Editing a minibinder against a bacterial histidine kinase

The target is a bacterial histidine kinase, possibly a single domain of it. The site spans helices, strands and loops, and mixes hydrophobic side chains with polar and charged ones.

Target sequence: MLCSDYQLSENDNLVSRSQAKRLTAGLDKFKKVVLDFSSINLIGQGFADEVFRVFQNDHPDIEIIPTNAGEDVMRMIMHVLNRK

The starting design is a 94-residue minibinder that cannot be placed on the target with confidence.

Starting sequence: PPLPEAAVRLLDRAAERVDDPAFRLRPGEDPADSVYLPVGLLPAGPPAEQPVFILIAALVDREALRARDPAARRRIARRGRRLAERVYRERFGQ

Here is the predicted structure of the unmutated complex.
Amino acid sequence: MLCSDYQLSENDNLVSRSQAKRLTAGLDKFKKVVLDFSSINLIGQGFADEVFRVFQNDHPDIEIIPTNAGEDVMRMIMHVLNRK
Amino acid sequence: PPLPEAAVRLLDRAAERVDDPAFRLRPGEDPADSVYLPVGLLPAGPPAEQPVFILIAALVDREALRARDPAARRRIARRGRRLAERVYRERFGQ
């Protein structure tokens, strides 16, 4: 049972904050960033926080638009945006 | 070195999505200021113990969104693919 440690499908693994930093590297030159999540079922809290809160707070003039995001991905995004 | 097959497929899918409403530019928006990033599982440098979700940017050209001629759309999409390949190499090249 090699998959017993995963509660998720193999194509929706958690994404670390460092991977999110790699994604956002160089995006500060754009005004509009469309992220297409059609191949992703779930994102990690660290990834979502880095992209949608930390990077967004550092660049309030950049529009970040998630598209084709499933319910679980959108729930994580809303979770990090609603933290106090 | 050649791009991984998974990255080629993501870039090809981005080029096929040039008509996606999410890429539509609002009046006054400059296509050079916009980027489309397919989120996917990509290798990142040496064999990673975890797949990388890092995306390949495909610049969405406003002219591609408005082109009615399928051949013109394909030409614009191929240009976008070449730009995305360059960005991929810059982000993942050593």
């Amino acid at each position: 049972m090699l998959c017993s440690d995963y509660q998720l499908s193999e194509n929706d693994n958690l994404v670390s904050r460092s991977q999110a930093k790699r994604l956002t590297a160089g995006l500060d030159k754009f005004k509009k960033v469309v992220l297409d999540f059609s191949s992703i079922n779930l994102i990690g809290q660290g990834f979502a926080d880095e992209v949608f809160r930390v990077f967004q707070n550092d660049h309030p003039d950049i529009e970040i638009i998630p598209t084709n995001a499933g319910e679980d991905v959108m729930r994580m995004i809303m979770h990090v945006l609603n933290r106090k | 070195p050649p791009l991984p097959e998974a990255a080629v497929r993501l870039l090809d899918r981005a080029a096929e999505r040039v008509d996606d409403p999410a890429f539509r530019l609002r009046p006054g928006e400059d296509p050079a200021d916009s980027v489309y990033l397919p989120v996917g599982l990509l290798p990142a440098g040496p064999p990673a113990e975890q797949p990388v979700f890092i995306l390949i940017a495909a610049l969405v050209d406003r002219e591609a969104l408005r082109a009615r001629d399928p051949a013109a759309r394909r030409r614009i999409a191929r240009r976008g693919r070449r730009l995305a390949e360059r960005v991929y190499r810059e982000r993942f090249g050593q």

All structures and binding outcomes here come from computation, not experiment. Each candidate is made from the running best and compared with it, and its edits are dropped unless it takes over that role.

P38M changes a proline in the binder's strand, and D61N an aspartate in its third helix. Neither has defined contacts yet. Should I expect the pair to boost binding?

Prediction: Yes, a boost is likely, and this becomes the running best. Binder M38 rests against target D36, while N61 makes no lasting contact. Removing proline may help the strand pair with the target, though neither edit is tested alone.

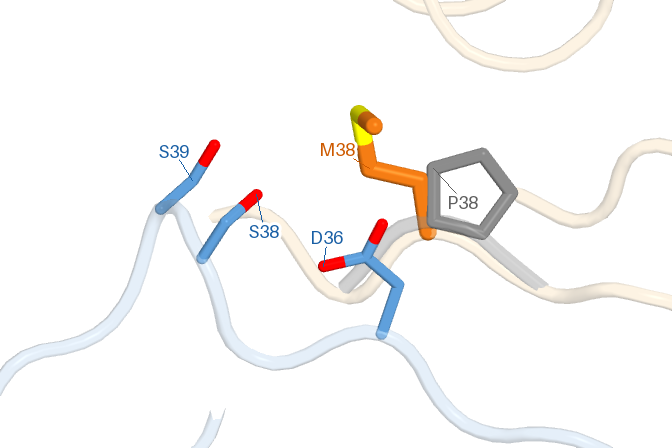
P38M, with the old side chain gray, the new one orange, and target D36, S38 and S39 blue. Dashes in these pictures mark polar contacts in a single prediction; the description keeps to bonds found in a majority of the models.

Binder L41, in the second helix, lies against target L14 and I40. Is the L41I variant predicted to bind more strongly?

Prediction: Yes, much more strongly, and the edit is kept. Binder I41 only grazes target L8, but the pose shifts: binder L42 and I54 meet target L23 and L27, and binder Q50 hydrogen-bonds to the backbone of target R22. Leucine may have been holding a less favorable arrangement.

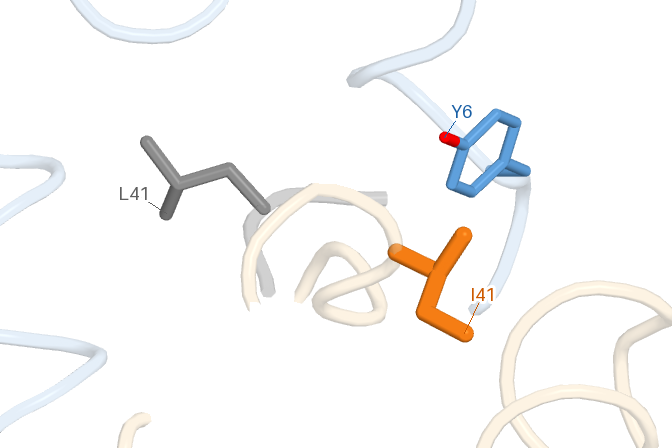
L41I, shown with target Y6.

Binder S34, in the strand, brushes target F30 and K32. Does S34V reduce the predicted affinity?

Prediction: Yes, it reduces it sharply. Valine presses against target K32, and the binder shifts, separating its D20 from target T67 and its F23 from target V34. The closer local fit seems to cost contacts elsewhere.

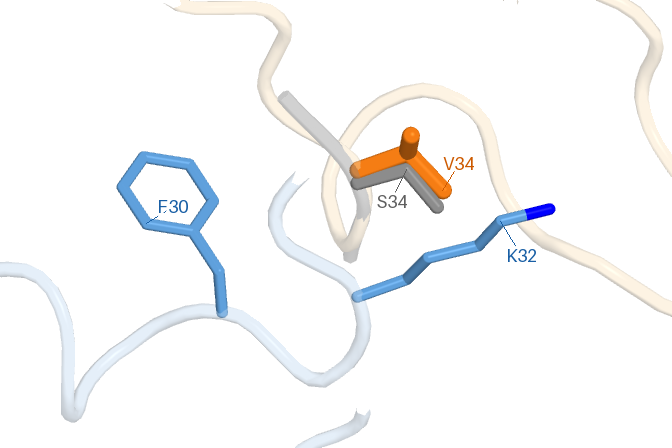
S34V beside target F30 and K32.

Binder F23, in a loop, rests on target V34, while binder Y88, in the fourth helix, has no stable target contact. Would F23L with Y88K be expected to hurt binding?

Prediction: Yes, it is predicted to hurt badly. Binder L23 still reaches target V34 and K88 gains no partner, so the contacts do not explain the loss.

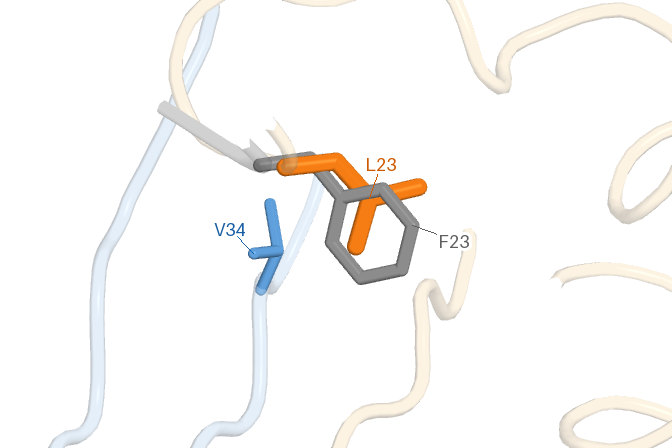
F23L beside target V34.

Binder A58, in the third helix, sits against target F30. Should I expect A58F to boost binding?

Prediction: No, expect a steep decline. The binder no longer has a reliable placement, probably because a phenyl ring cannot fit where alanine's methyl group meets the target.

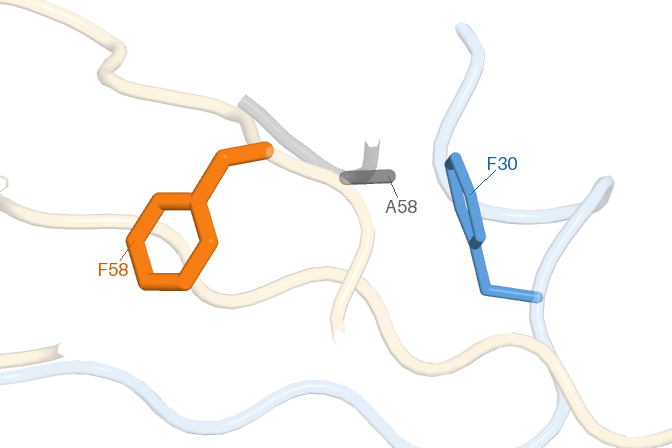
A58F beside target F30.

Binder A44, in the second helix, contacts target Q7. Is the A44S variant predicted to bind more strongly?

Prediction: No, it appears to bind far more weakly. Serine holds no contact, and the shifted binder loses the contacts its L42, Q50 and I54 made with target L23, R22 and L27. Serine favors helices less than alanine does, which may unsettle this segment.

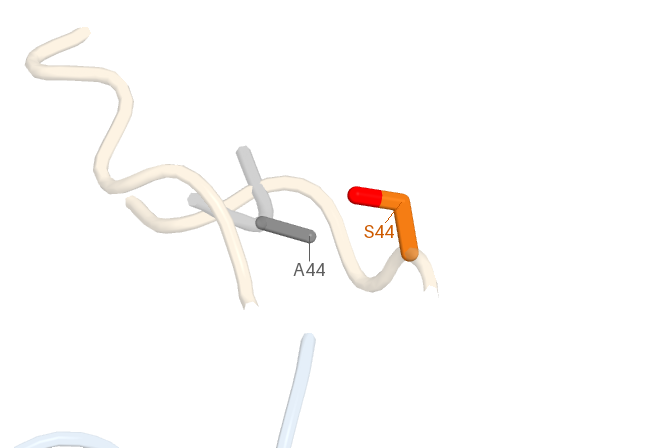
A44S, with no target residue near enough to draw.

Binder I54, in the third helix, nestles against target L27 and F30. Does I54E reduce the computed affinity?

Prediction: Yes, greatly. Glutamate finds no lasting partner, and binder A58 also loses target F30. A charged group is probably costly to bury against this hydrophobic patch.

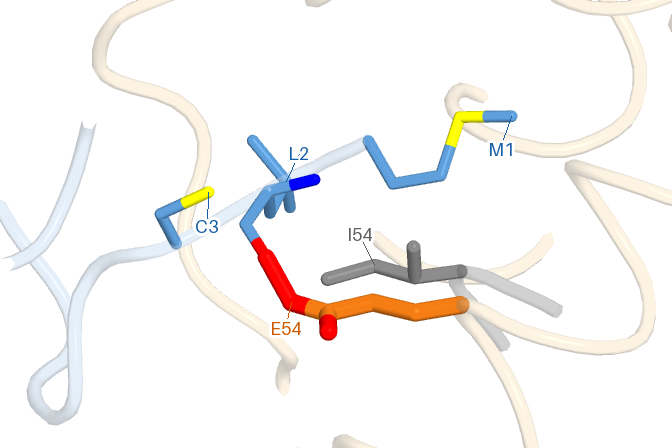
I54E, shown with target M1, L2 and C3.

Binder P51, also in the third helix, lies on target G26. Would P51N hurt how the modelled binder sticks?

Prediction: Yes, it is predicted to hurt severely. Asparagine merely skims target L14 and Q19 in a shifted pose, and binder D20 loses its hydrogen bond to target N68. Proline's compact ring may suit the shallow surface over glycine.

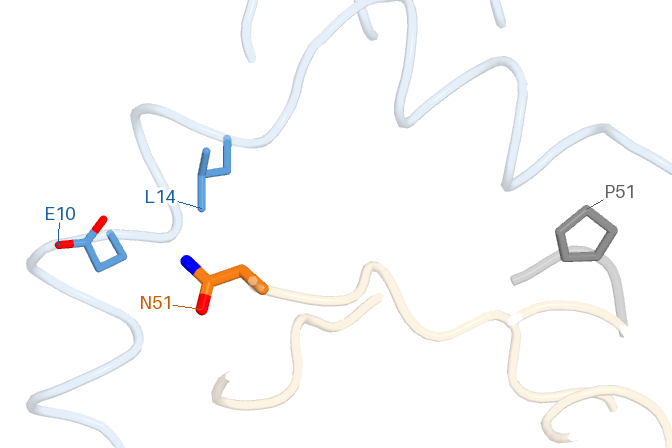
P51N, shown with target E10 and L14.

Binder R26, in a loop, forms a salt bridge with target E63 but sits near the like charge of target K32. Should I expect R26Q to boost binding?

Prediction: No, expect a large decline. Glutamine makes no stable contact, and binder D20, L42 and Q50 lose contacts too. The salt bridge apparently outweighs the nearby repulsion.

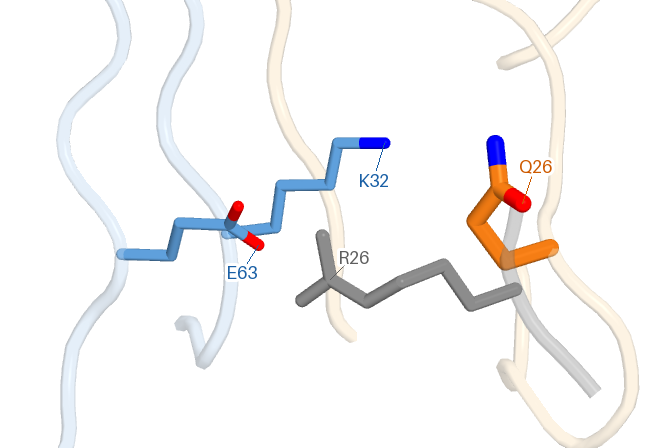
R26Q with target K32 and E63.

Binder D20, in a loop, hydrogen-bonds to target T67 and N68, while binder A44 and A58 touch target Q7 and F30. Is a candidate combining D20Y, A44V and A58T predicted to bind more strongly?

Prediction: No, it appears far weaker, with no dependable pose. Lost hydrogen bonds or crowding at either alanine site could be responsible, and the effects cannot be separated.

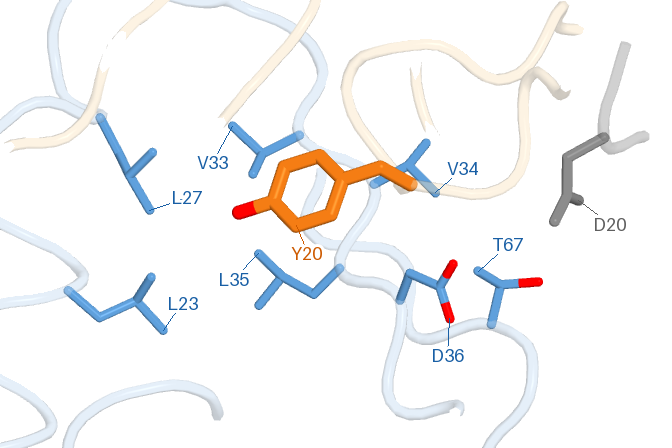
D20Y with target residues including V34, D36 and T67.

D20Q changes the same aspartate, V35T alters a strand valine, and G40S a glycine in the second helix. Binder V35 contacts target F30 and V33 and pairs its backbone with target K32 and V34. Binder G40 grazes target L8, L14, S39 and I40. Do these edits reduce the predicted affinity?

Prediction: Yes, drastically, and the binder cannot be placed reliably. Threonine's hydroxyl may suit the hydrophobic contact poorly, but any of the edits could contribute.

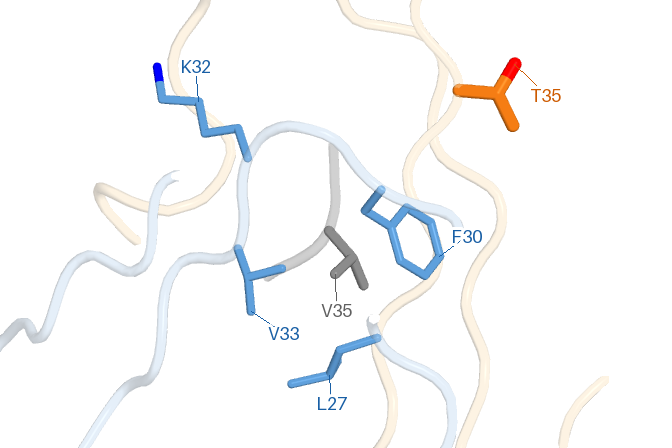
V35T with target L27, F30, K32 and V33.

Binder I41 has only a glancing contact with target L8. Would I41N be expected to hurt binding?

Prediction: No, it should help, actually, and N41 joins the running best. Asparagine has no lasting target contact, so the gain has no direct explanation. Together with L41I, it suggests that this position need not supply hydrophobic packing.

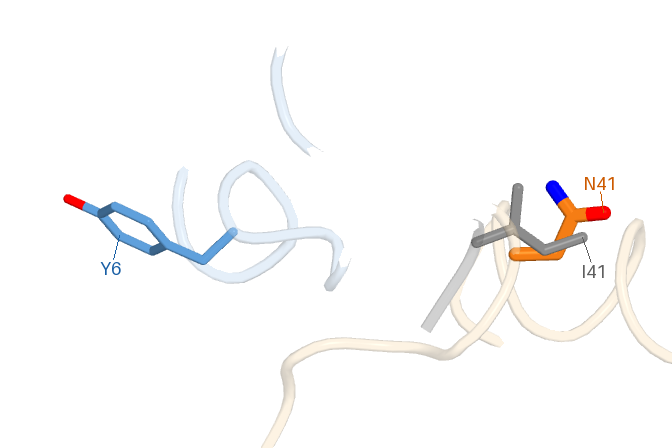
I41N, shown with target Y6.

Binder P43, in the second helix, makes no consistent contact with the target. Should I expect P43L to boost binding?

Prediction: No, expect a steep decline, with no trustworthy pose. In this sequence context, proline may maintain a local backbone shape that the interface relies on.

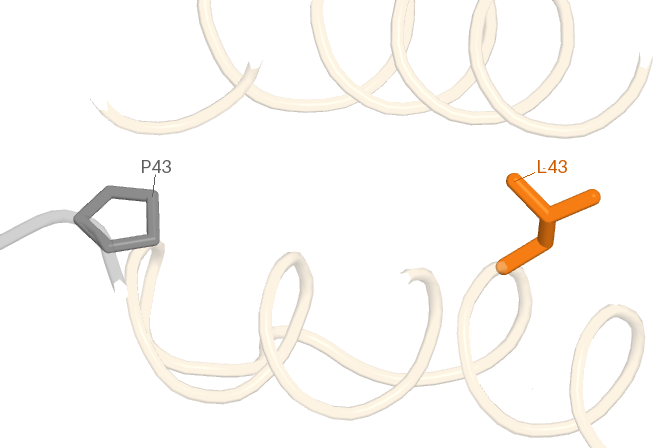
P43L, with no target residue near enough to draw.

Binder D33, in a loop, rests on target K31 and shares backbone hydrogen bonds with target K31 and K32. Binder A44 now just brushes target R22. Is D33Q with A44G predicted to bind more strongly?

Prediction: No, it appears to bind much more weakly. Binder Q33 keeps the old contacts, but G44 has none, and the shifted binder loses packing at its A22, L42 and P51. Glycine may loosen the helix, although that edit is not isolated.

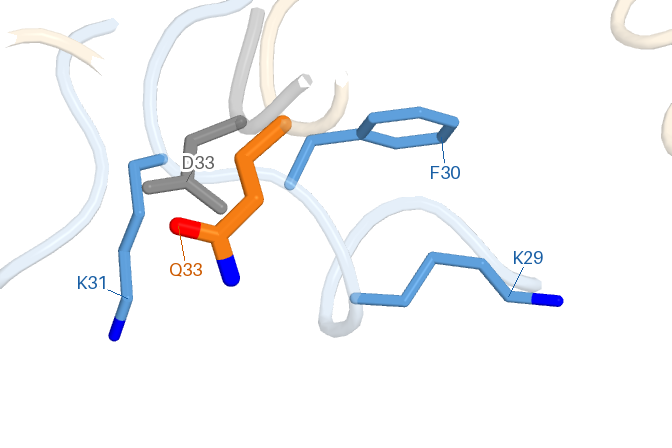
D33Q beside target K29, F30 and K31.

Binder R24, in a loop, hydrogen-bonds through its backbone to target K32, and binder S34 lightly touches target F30 and K32. Does R24I with S34R reduce the computed affinity?

Prediction: No, it leaves it about as is, so the running best stays. Binder I24 only grazes target K32, while binder R34 packs against that lysine despite their like charges. Gains and losses may cancel.

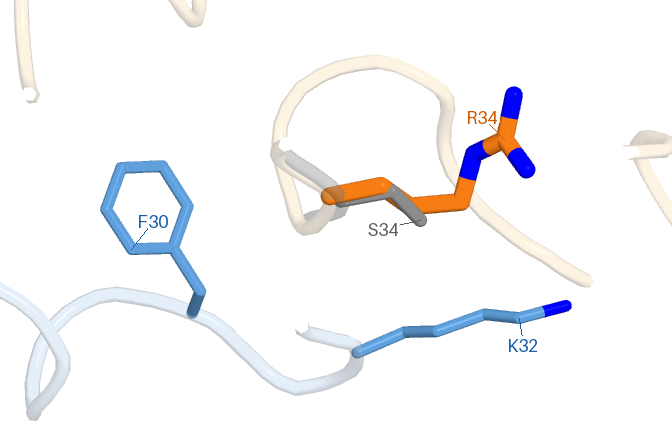
S34R beside target F30 and K32.

Binder D33 pairs its backbone with target K31 and K32, binder P43 has no stable partner, and binder G45, in a loop, skims target R22. Would D33V, P43L and G45L together hurt the modelled binding?

Prediction: No, they should help, and all are carried forward. Binder V33 keeps the backbone bonds, L43 lies against target V15 and F47, and L45 has no lasting contact. Binder V39, L42 and P51 lose some packing. The new hydrophobic contact may compensate, but P43L alone fares badly, so any benefit seems to depend on one or both companion edits.

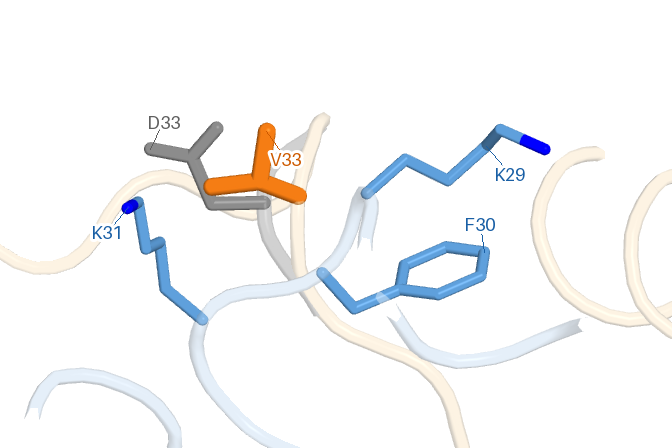
D33V beside target K29, F30 and K31.

Binder V35 still sits against target F30 and V33, its backbone paired with the target's strand. Should I expect V35L to boost binding?

Prediction: No, expect a large decline, with no reliable placement. Leucine is also hydrophobic, but it is longer and lacks valine's strand-favoring beta branch, so shape probably matters here as well as chemistry.

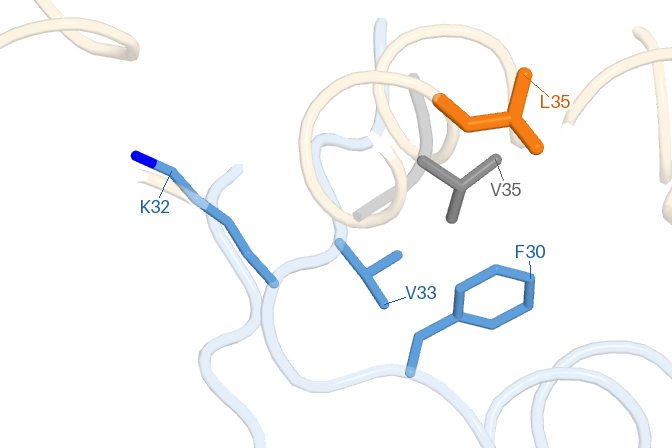
V35L with target F30, K32 and V33.

Binder R17, in a loop, forms a salt bridge with target D36. Is the R17F variant predicted to bind more strongly?

Prediction: No, it appears to bind more weakly. Phenylalanine finds no steady partner. Binder R13 takes over the salt bridge, but this seems not to make up for the loss, as binder A22 and V39 stop packing against target V34 and D36.

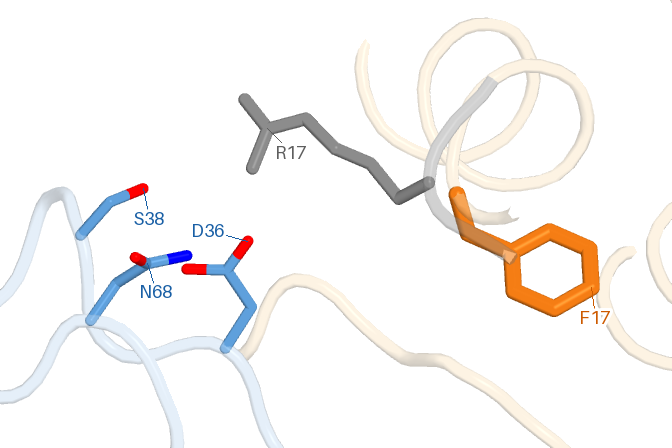
R17F with target D36, S38 and N68.

The best design overall carries D33V, P38M, L41N (by way of isoleucine), P43L, G45L and D61N. It has a confident modelled interface and is predicted to bind far better than the start.

Final sequence: PPLPEAAVRLLDRAAERVDDPAFRLRPGEDPAVSVYLMVGNLLALPPAEQPVFILIAALVNREALRARDPAARRRIARRGRRLAERVYRERFGQ

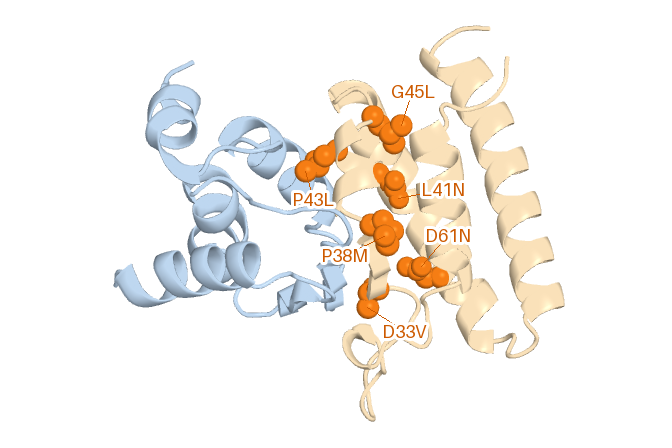
The final complex, with the target pale blue, the binder pale orange, and side chains that differ from the start as orange spheres.

The predictions favor a binder whose residues 33 to 39 pair, backbone to backbone, with target K31 to D36. Position 33 keeps that pairing as aspartate, glutamine or valine. Valine is preferred over leucine at 35, serine over valine at 34, and proline is probably best avoided at 38.

They also favor closely fitted hydrophobic side chains: binder I54 against target L27 and F30, a small A58 against target F30 and, alongside V33 and L45, binder L43 against target V15 and F47. Polar anchors complete the interface, with binder R17 and R26 bridging to target D36 and E63, and binder D20 and Y36 hydrogen-bonding to target N68.

Binder position 41 does best as asparagine among the residues tried, while A44 and P51 are worth keeping, perhaps for local shape. The predictions argue against a negative charge at 54, bulk at 58, and removing either salt-bridging arginine.